# Editing a minibinder against a Pirellulaceae response regulator

The target was a two-component response regulator protein from Pirellulaceae, possibly a single domain of it.

Target sequence: MQSLHVLVIEDDVDFANTLEMTLRASHHHVTVTHNWLSVMAKLRTDDFDLIVADVETPTGNGLTALEFLNQDDAVAKIEKVFVTGRDDAETMRRCREMNAAYLHKTPRVFAELDEFVRSICNTPARVHA

Starting binder: MTDEEKVEAIADRFVKAVNEKGKLKPSEALKFYNEAKALKDQESFMVRFVIFRLKVYLDDVMQ

Co-folded model of the target and the binder:
Amino acid sequence: MQSLHVLVIEDDVDFANTLEMTLRASHHHVTVTHNWLSVMAKLRTDDFDLIVADVETPTGNGLTALEFLNQDDAVAKIEKVFVTGRDDAETMRRCREMNAAYLHKTPRVFAELDEFVRSICNTPARVHA
Amino acid sequence: MTDEEKVEAIADRFVKAVNEKGKLKPSEALKFYNEAKALKDQESFMVRFVIFRLKVYLDDVMQ
Repeated sequence: MQSLHVLVIEDDVDFANTLEMTLRASHHHVTVTHNWLSVMAKLRTDDFDLIVADVETPTGNGLTALEFLNQDDAVAKIEKVFVTGRDDAETMRRCREMNAAYLHKTPRVFAELDEFVRSICNTPARVHA
Repeated sequence: MTDEEKVEAIADRFVKAVNEKGKLKPSEALKFYNEAKALKDQESFMVRFVIFRLKVYLDDVMQ
């Protein structure tokens, strides 16, 4: 199983810890940030295969943040999945427009994330060692 | 400190303020935005990103 380098943006510390534990149980390397303002520093210093992102945070909307960050071609190439309590059509549309996966925060979301990450590992054109 | 290091410090103080107070007053949000806008390296993508985030936040609290 190929290991990915994953960046998680989630302000809820307990939820972020569970995401991290789920991904590390599948042998991925995980960096966690709790806000959208420190994300660029991490993106500059490390290479990531996947961004796991929350939409709603106290310091702002993660869709708006990633839409801005995608102006950088290196960031635009990174696979993205939003994990969010939002289920409105506009949120889903914005995810599709940036080619990001969308997962609704339900009790099954950790299993769904693990399945999504496996699909990335099984698509050789999208994953670099 | 480089301007990228300065803007990271501004962002850290902003995040701390939001976490401690919840929603900032418009005057408080404006102060953070103006601090970031005063930096010299406006071409740095990191500086531009933080300014953008602070501007969006400022606009939101002014509504």

All structures and binding effects described here were computed, and none were measured.

## Design 1: p.Met46Phe + p.Arg48Phe

In binder helix 3, Met46 lay against target Met40 and Ala41, while Arg48 grazed target Phe68. When both became phenylalanine, predicted binding declined sharply. Phe46 traded Ala41 for target Arg44, and Phe48 remained peripheral. The two effects could not be separated, and the starting binder remained the parent.

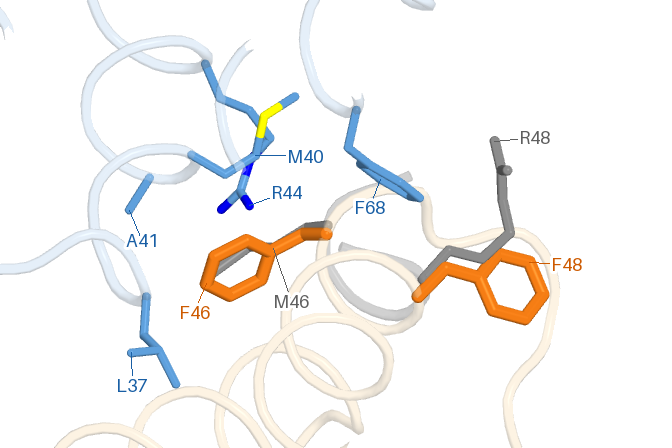
The p.Met46Phe + p.Arg48Phe edits, with old side chains in gray, new ones in orange, and target residues including Met40, Ala41, Arg44 and Phe68 in blue. Here and below, any dashes link polar atoms that lie close in one sampled model; the discussion ignores those that don't recur across predictions.

## Design 2: p.Met46Tyr

Binder Met46, beside target Met40 and Ala41, became tyrosine. The modelled interaction was essentially undisturbed, and the edit was not kept. Tyr46 touched target Met40 and Arg44, so the new contact may have offset the loss of Ala41.

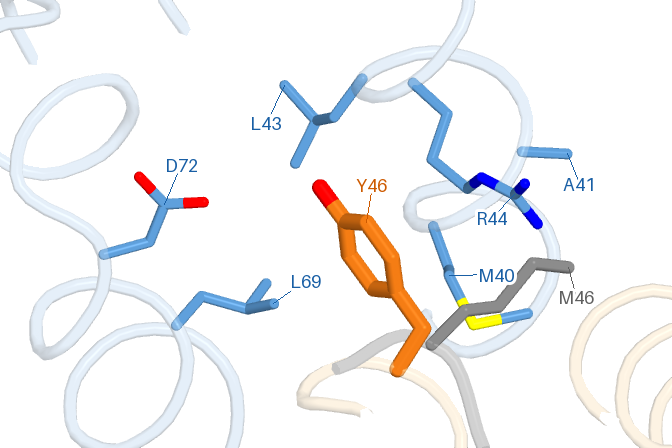
The p.Met46Tyr edit with target Met40, Ala41 and Arg44.

## Design 3: p.Phe49Ile + p.Arg53Leu

In binder helix 3, Phe49 sat among target Trp36, Met40, Ala65, Phe68 and Leu69. Binder Arg53 touched target Leu37, Gly60 and Ala65 and hydrogen-bonded to the Asn61 backbone. The double variant was predicted to be a far weaker binder than the parent and was dropped. It could not be placed reliably on the target, perhaps because smaller side chains left the hydrophobic patch underfilled.

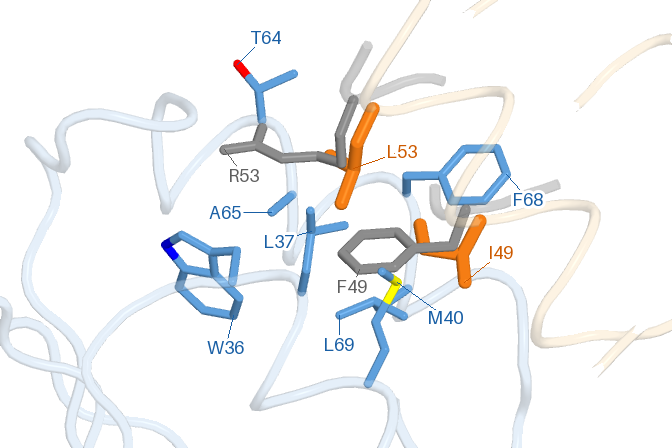
The p.Phe49Ile + p.Arg53Leu edits with target Trp36, Leu37, Met40 and Phe68.

## Design 4: p.Val18Ser

Val18, in binder helix 1, rested on target loop residues Pro58 and Thr59. Serine here was flagged for a large predicted affinity loss and discarded. It made no lasting contact, and binder Phe14 also lost Thr59, suggesting that this loop needed a nonpolar partner.

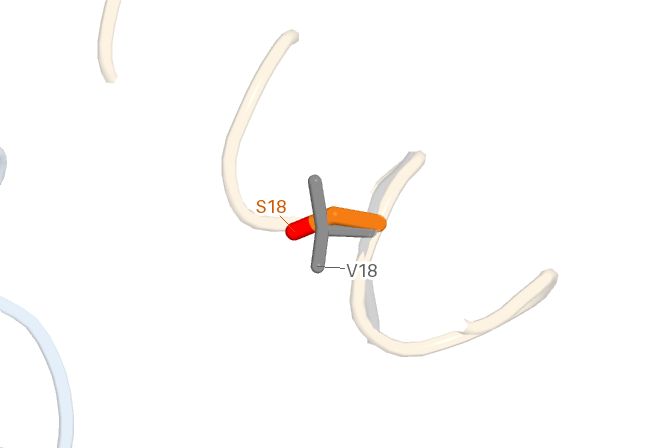
The p.Val18Ser edit, with the parent overlaid on the new pose and no target residue close enough to draw.

## Design 5: p.Val18Leu

When the same valine, next to target Pro58 and Thr59, became leucine, predicted binding declined, so the parent stayed. Leu18 only brushed Thr59, which binder Phe14 again lost, and new hydrogen bonds from binder Arg53 did not compensate. Valine's compact, branched shape apparently mattered alongside its hydrophobicity.

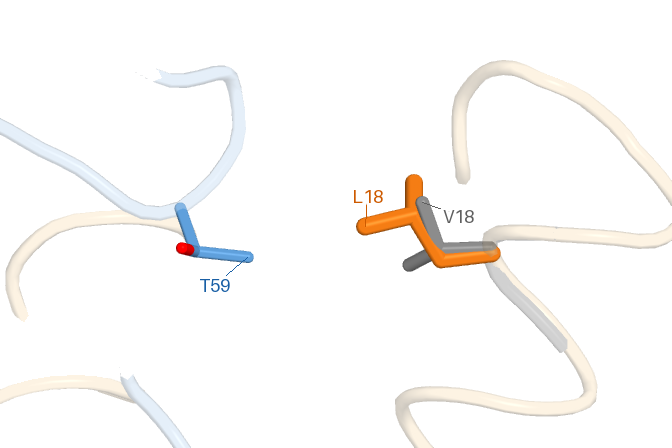
The p.Val18Leu edit near target Thr59, with the parent overlaid on the new pose.

## Design 6: p.Phe52Trp

Phe52, in binder helix 3, leaned on target Thr64 and Phe68. Tryptophan severely undermined the modelled interaction and was dropped. It kept both partners, so the contacts did not explain the loss, though the larger ring may have fitted poorly.

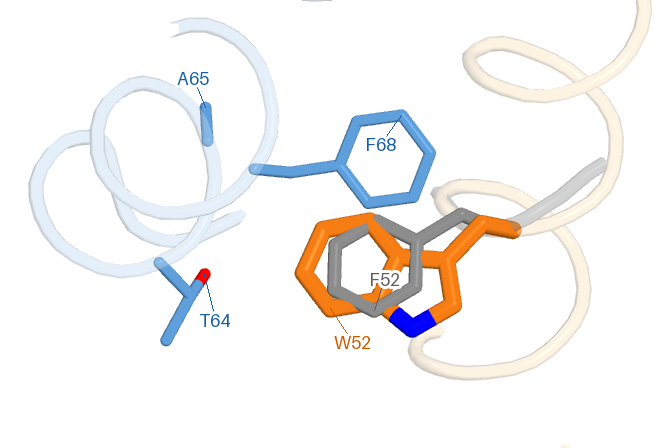
The p.Phe52Trp edit with target Thr64, Ala65 and Phe68.

## Design 7: p.Phe52Tyr

This edit added a hydroxyl to the binder ring facing target Thr64 and Phe68. The variant was predicted to be neither stronger nor weaker and was not kept. Tyr52 retained only Phe68, while binder Arg53 gained a hydrogen bond to Thr64. A ring close to phenylalanine's size seemed acceptable.

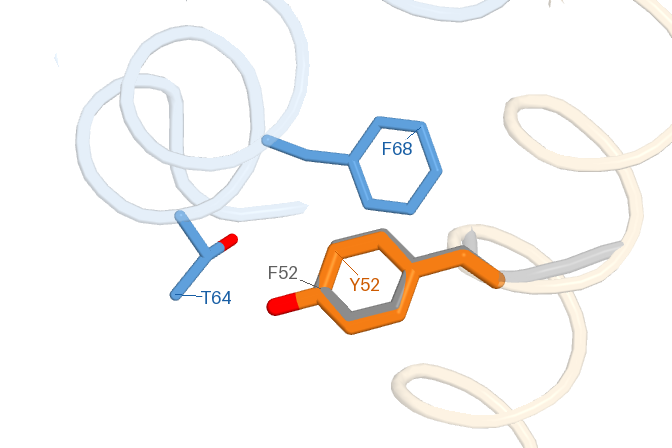
The p.Phe52Tyr edit with target Thr64 and Phe68.

## Design 8: p.Tyr57Asp

Tyr57, late in binder helix 3, covered target Thr59. Aspartate brought a large predicted affinity loss and was rejected. No dependable bound arrangement emerged. A short, charged side chain probably could not replace the ring's broad surface against the loop.

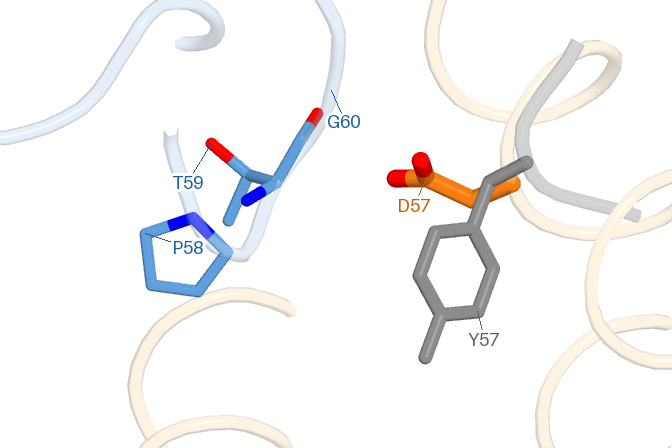
The p.Tyr57Asp edit with target Pro58, Thr59 and Gly60.

## Design 9: p.Phe45Ile

Phe45, in binder helix 3, spanned target Met40, Phe68, Leu69, Gln71 and Asp72. When isoleucine was introduced, predicted binding declined, and the parent stayed. Ile45 reached only Met40 and Asp72, suggesting that it was too small to bridge this surface.

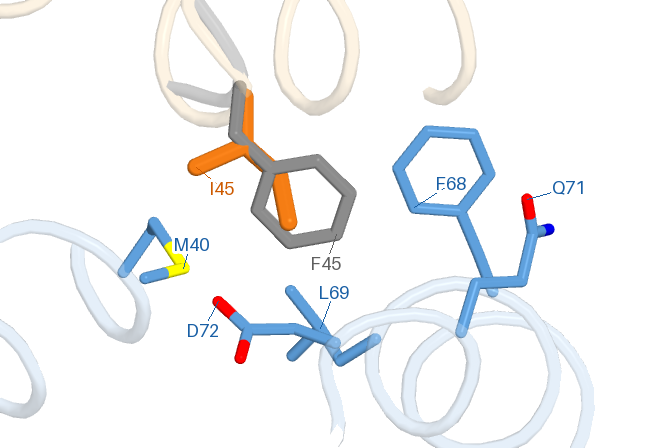
The p.Phe45Ile edit with target Met40, Phe68, Leu69, Gln71 and Asp72.

## Design 10: p.Glu4Ile + p.Val15Asn

In binder helix 1, Glu4 formed a salt bridge with target Arg44, and Val15 touched target Asn35 and Leu37. Together the edits undermined the modelled interaction and were dropped. Ile4 hardly reached Arg44, which paired with binder Glu8 instead. Asn15 kept valine's partners and hydrogen-bonded to Asn35. Either losing the original bridge or placing an amide against Leu37 could have been the cost.

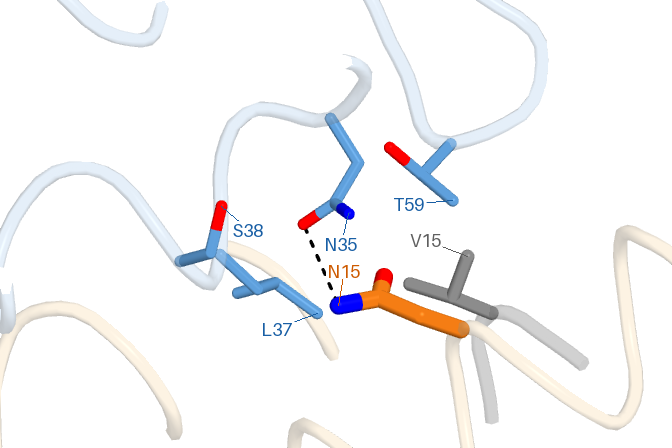
The p.Val15Asn edit with target Asn35 and Leu37.

## Design 11: p.Val18Lys + p.Arg53Lys

Binder Val18 met the target loop at Pro58 and Thr59, and binder Arg53 met it at Gly60 and Asn61. The double lysine variant was predicted to bind far more weakly and was discarded. Its placement was uncertain. A long, charged residue plausibly suited valine's site poorly, but neither edit was tested alone.

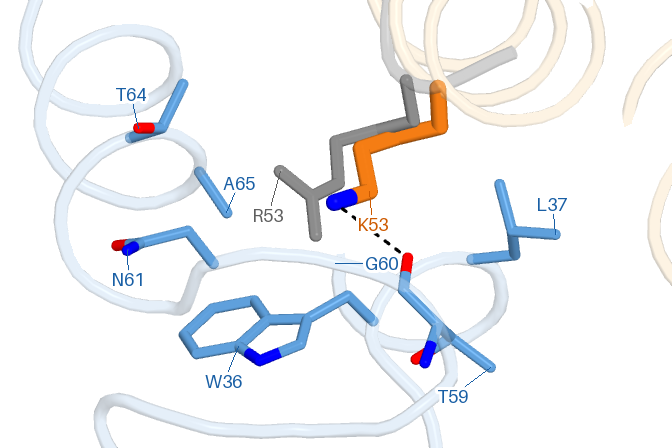
The p.Arg53Lys edit with target Leu37, Gly60, Asn61 and Ala65.

## Design 12: p.Ala11Asp

Ala11, in binder helix 1, touched target Leu37. Aspartate registered as roughly neutral for predicted affinity and was not kept. Asp11 still met Leu37, which lost binder Phe14 and Val15 but gained binder Glu8 and Met46. This rearrangement may have accommodated the charge.

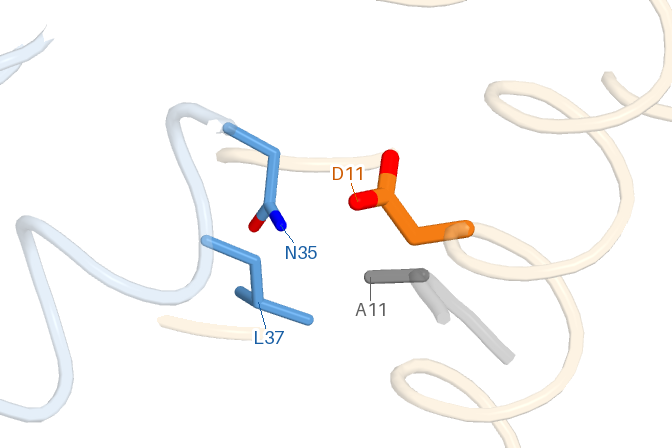
The p.Ala11Asp edit with target Asn35 and Leu37.

## Design 13: p.Glu8Gln

Glu8, in binder helix 1, only skimmed target Ala41. When glutamine was introduced, predicted binding improved, and this design became the parent. Gln8 lightly touched target Leu37, Ser38 and Ala41. Such faint contacts explained little, but a neutral amide may have been easier than a carboxylate to shield from water beside these uncharged residues.

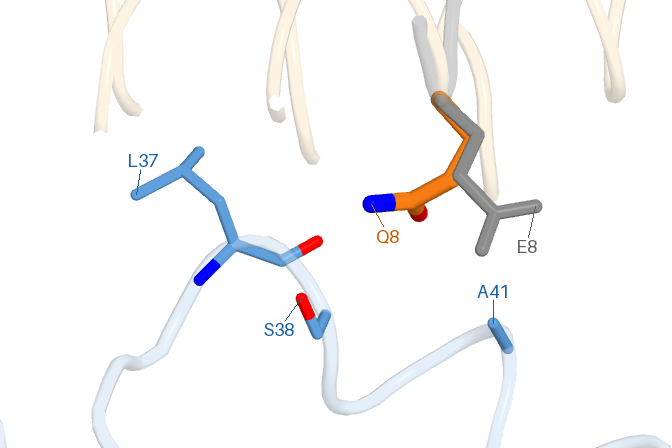
The p.Glu8Gln edit with target Leu37, Ser38 and Ala41.

## Design 14: p.Met46Tyr

Tyrosine again replaced binder Met46 over target Met40 and Ala41, now with Gln8 in the parent. The edit weakened the modelled interaction and was dropped. Tyr46 exchanged Ala41 for target Arg44 just as in design 2, so its contacts did not account for the different outcome.

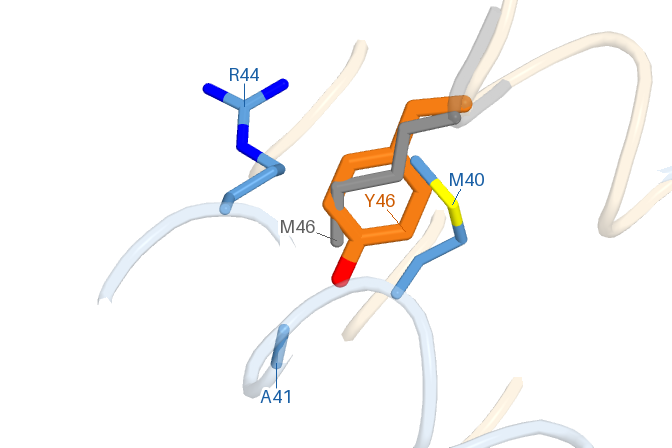
The p.Met46Tyr edit with target Met40, Ala41 and Arg44.

## Design 15: p.Phe45Trp

Binder Phe45, which linked target Met40 with the stretch from Phe68 to Asp72, became tryptophan. The variant was predicted to be much the weaker binder and was rejected. Despite its size, Trp45 lost target Phe68 and Gln71. Together with design 9, this suggested a site matched to phenylalanine's shape.

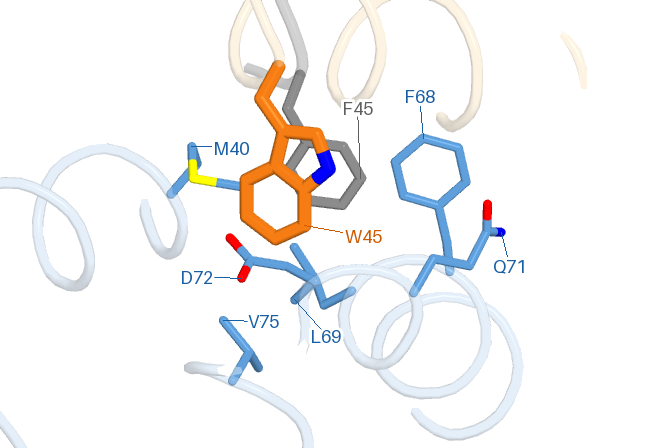
The p.Phe45Trp edit with target Met40, Phe68, Leu69, Gln71 and Asp72.

## Design 16: p.Phe14Trp + p.Val50Leu

Phe14, in binder helix 1, contacted target Leu37 and Thr59, while Val50, in binder helix 3, just reached Leu37. The pair was flagged for a large predicted affinity loss and dropped. Both new residues kept those contacts, but binder Val18, Met46 and Arg53 lost target Thr59, Ala41 and Leu37, respectively. The added bulk may have displaced neighbors, outweighing new hydrogen bonding between Arg53 and Thr59.

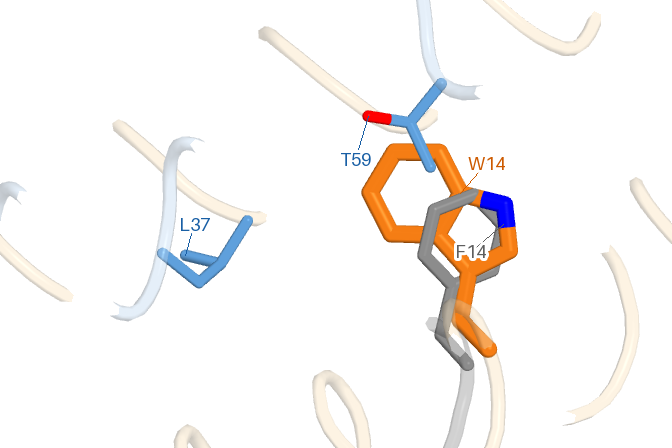
The p.Phe14Trp edit with target Leu37 and Thr59.

## Design 17: p.Phe49Ile

Binder Phe49 occupied the patch formed by target Trp36, Met40, Ala65, Phe68 and Leu69. When isoleucine alone was introduced, predicted binding fell steeply, and the parent stayed. No reliable complex emerged, suggesting that the ring anchored the interface and that its removal could have sufficed to explain design 3.

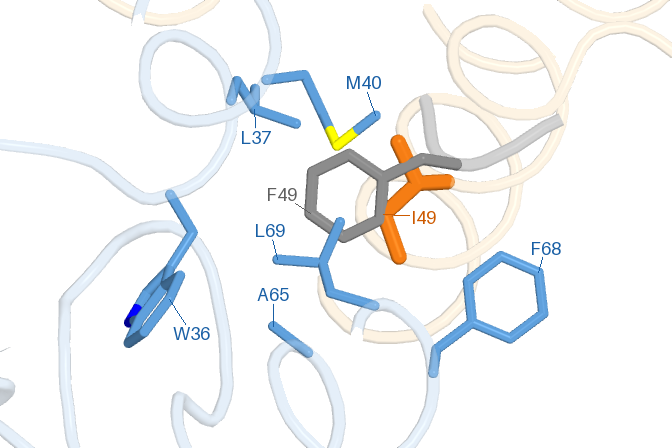
The p.Phe49Ile edit with target Trp36, Met40, Ala65, Phe68 and Leu69.

## Design 18: p.Arg53Val

Binder Arg53 lay along target Leu37, Gly60 and Ala65 and hydrogen-bonded to the Asn61 backbone. Valine left the modelled interaction about as strong and was not kept. Val53 touched only Leu37, so arginine's charge and hydrogen bond apparently offered little net benefit.

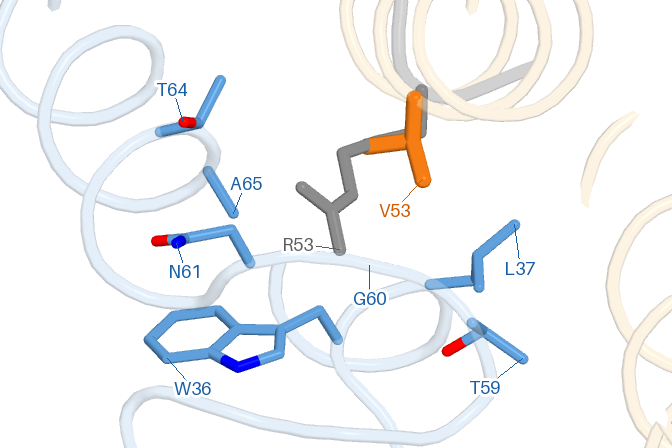
The p.Arg53Val edit with target Leu37, Gly60, Asn61 and Ala65.

## Design 19: p.Met46Tyr + p.Arg53Met

Binder Met46 touched target Met40 and Ala41, and binder Arg53 engaged target Leu37, Gly60, Asn61 and Ala65. The double variant was predicted to be the stronger binder and replaced the parent.

Tyr46 contacted target Met40, Ala41 and Arg44 and hydrogen-bonded to the Ala41 backbone. Met53 lost the Asn61 bond but preserved arginine's packing without its charge. Binder Gln8 also gained a hydrogen bond to target Ser38, and binder Val15 reached target Thr59. Tyrosine alone had not helped, so methionine may have supplied the gain or let the ring settle better, but it was never tested separately.

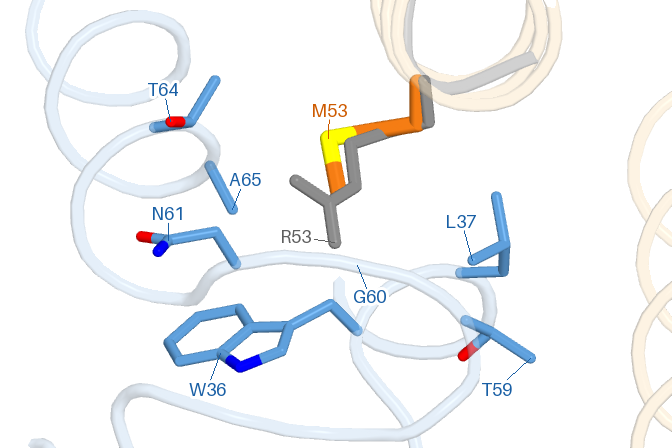
The p.Arg53Met edit with target Leu37, Gly60, Asn61 and Ala65.

## Final design and target preferences

Design 19 was the best overall. It carried p.Glu8Gln + p.Met46Tyr + p.Arg53Met and was predicted to bind far better than the start, with a confidently modelled interface.

Final binder: MTDEEKVQAIADRFVKAVNEKGKLKPSEALKFYNEAKALKDQESFYVRFVIFMLKVYLDDVMQ

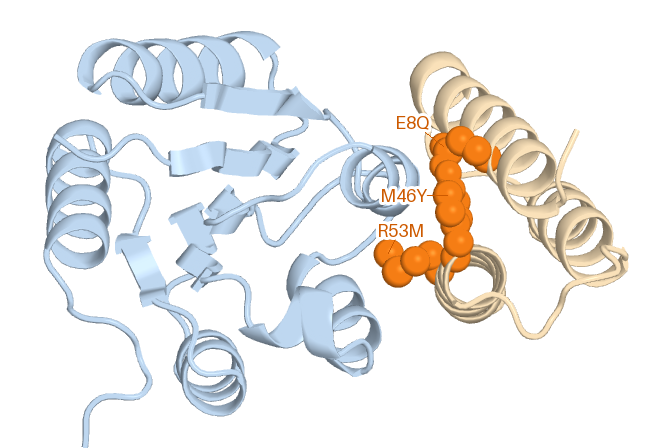
The final complex, with the target in pale blue, the binder in pale orange and the side chains changed from the start as orange spheres.

The predictions favored an aromatic core on binder helix 3: Phe45 and Phe49 against target Met40, Phe68 and Leu69, phenylalanine or tyrosine at 52 beside target Phe68, and Tyr57 over target Thr59. On binder helix 1, they favored compact Val18 at the target loop. The best design also retained Ala11, Phe14 and Val15 around target Leu37, and Glu4 paired with target Arg44.

Around that core, the predictions favored neutral glutamine at binder position 8, and tyrosine at 46 when paired with methionine at 53. They argued against isoleucine at 45 or 49, tryptophan at 45 or 52, serine or leucine at 18, and aspartate at 57. Overall, they pointed to closely fitting, largely nonpolar side chains, with neither extra bulk nor extra hydrogen bonds enough to make up for lost packing.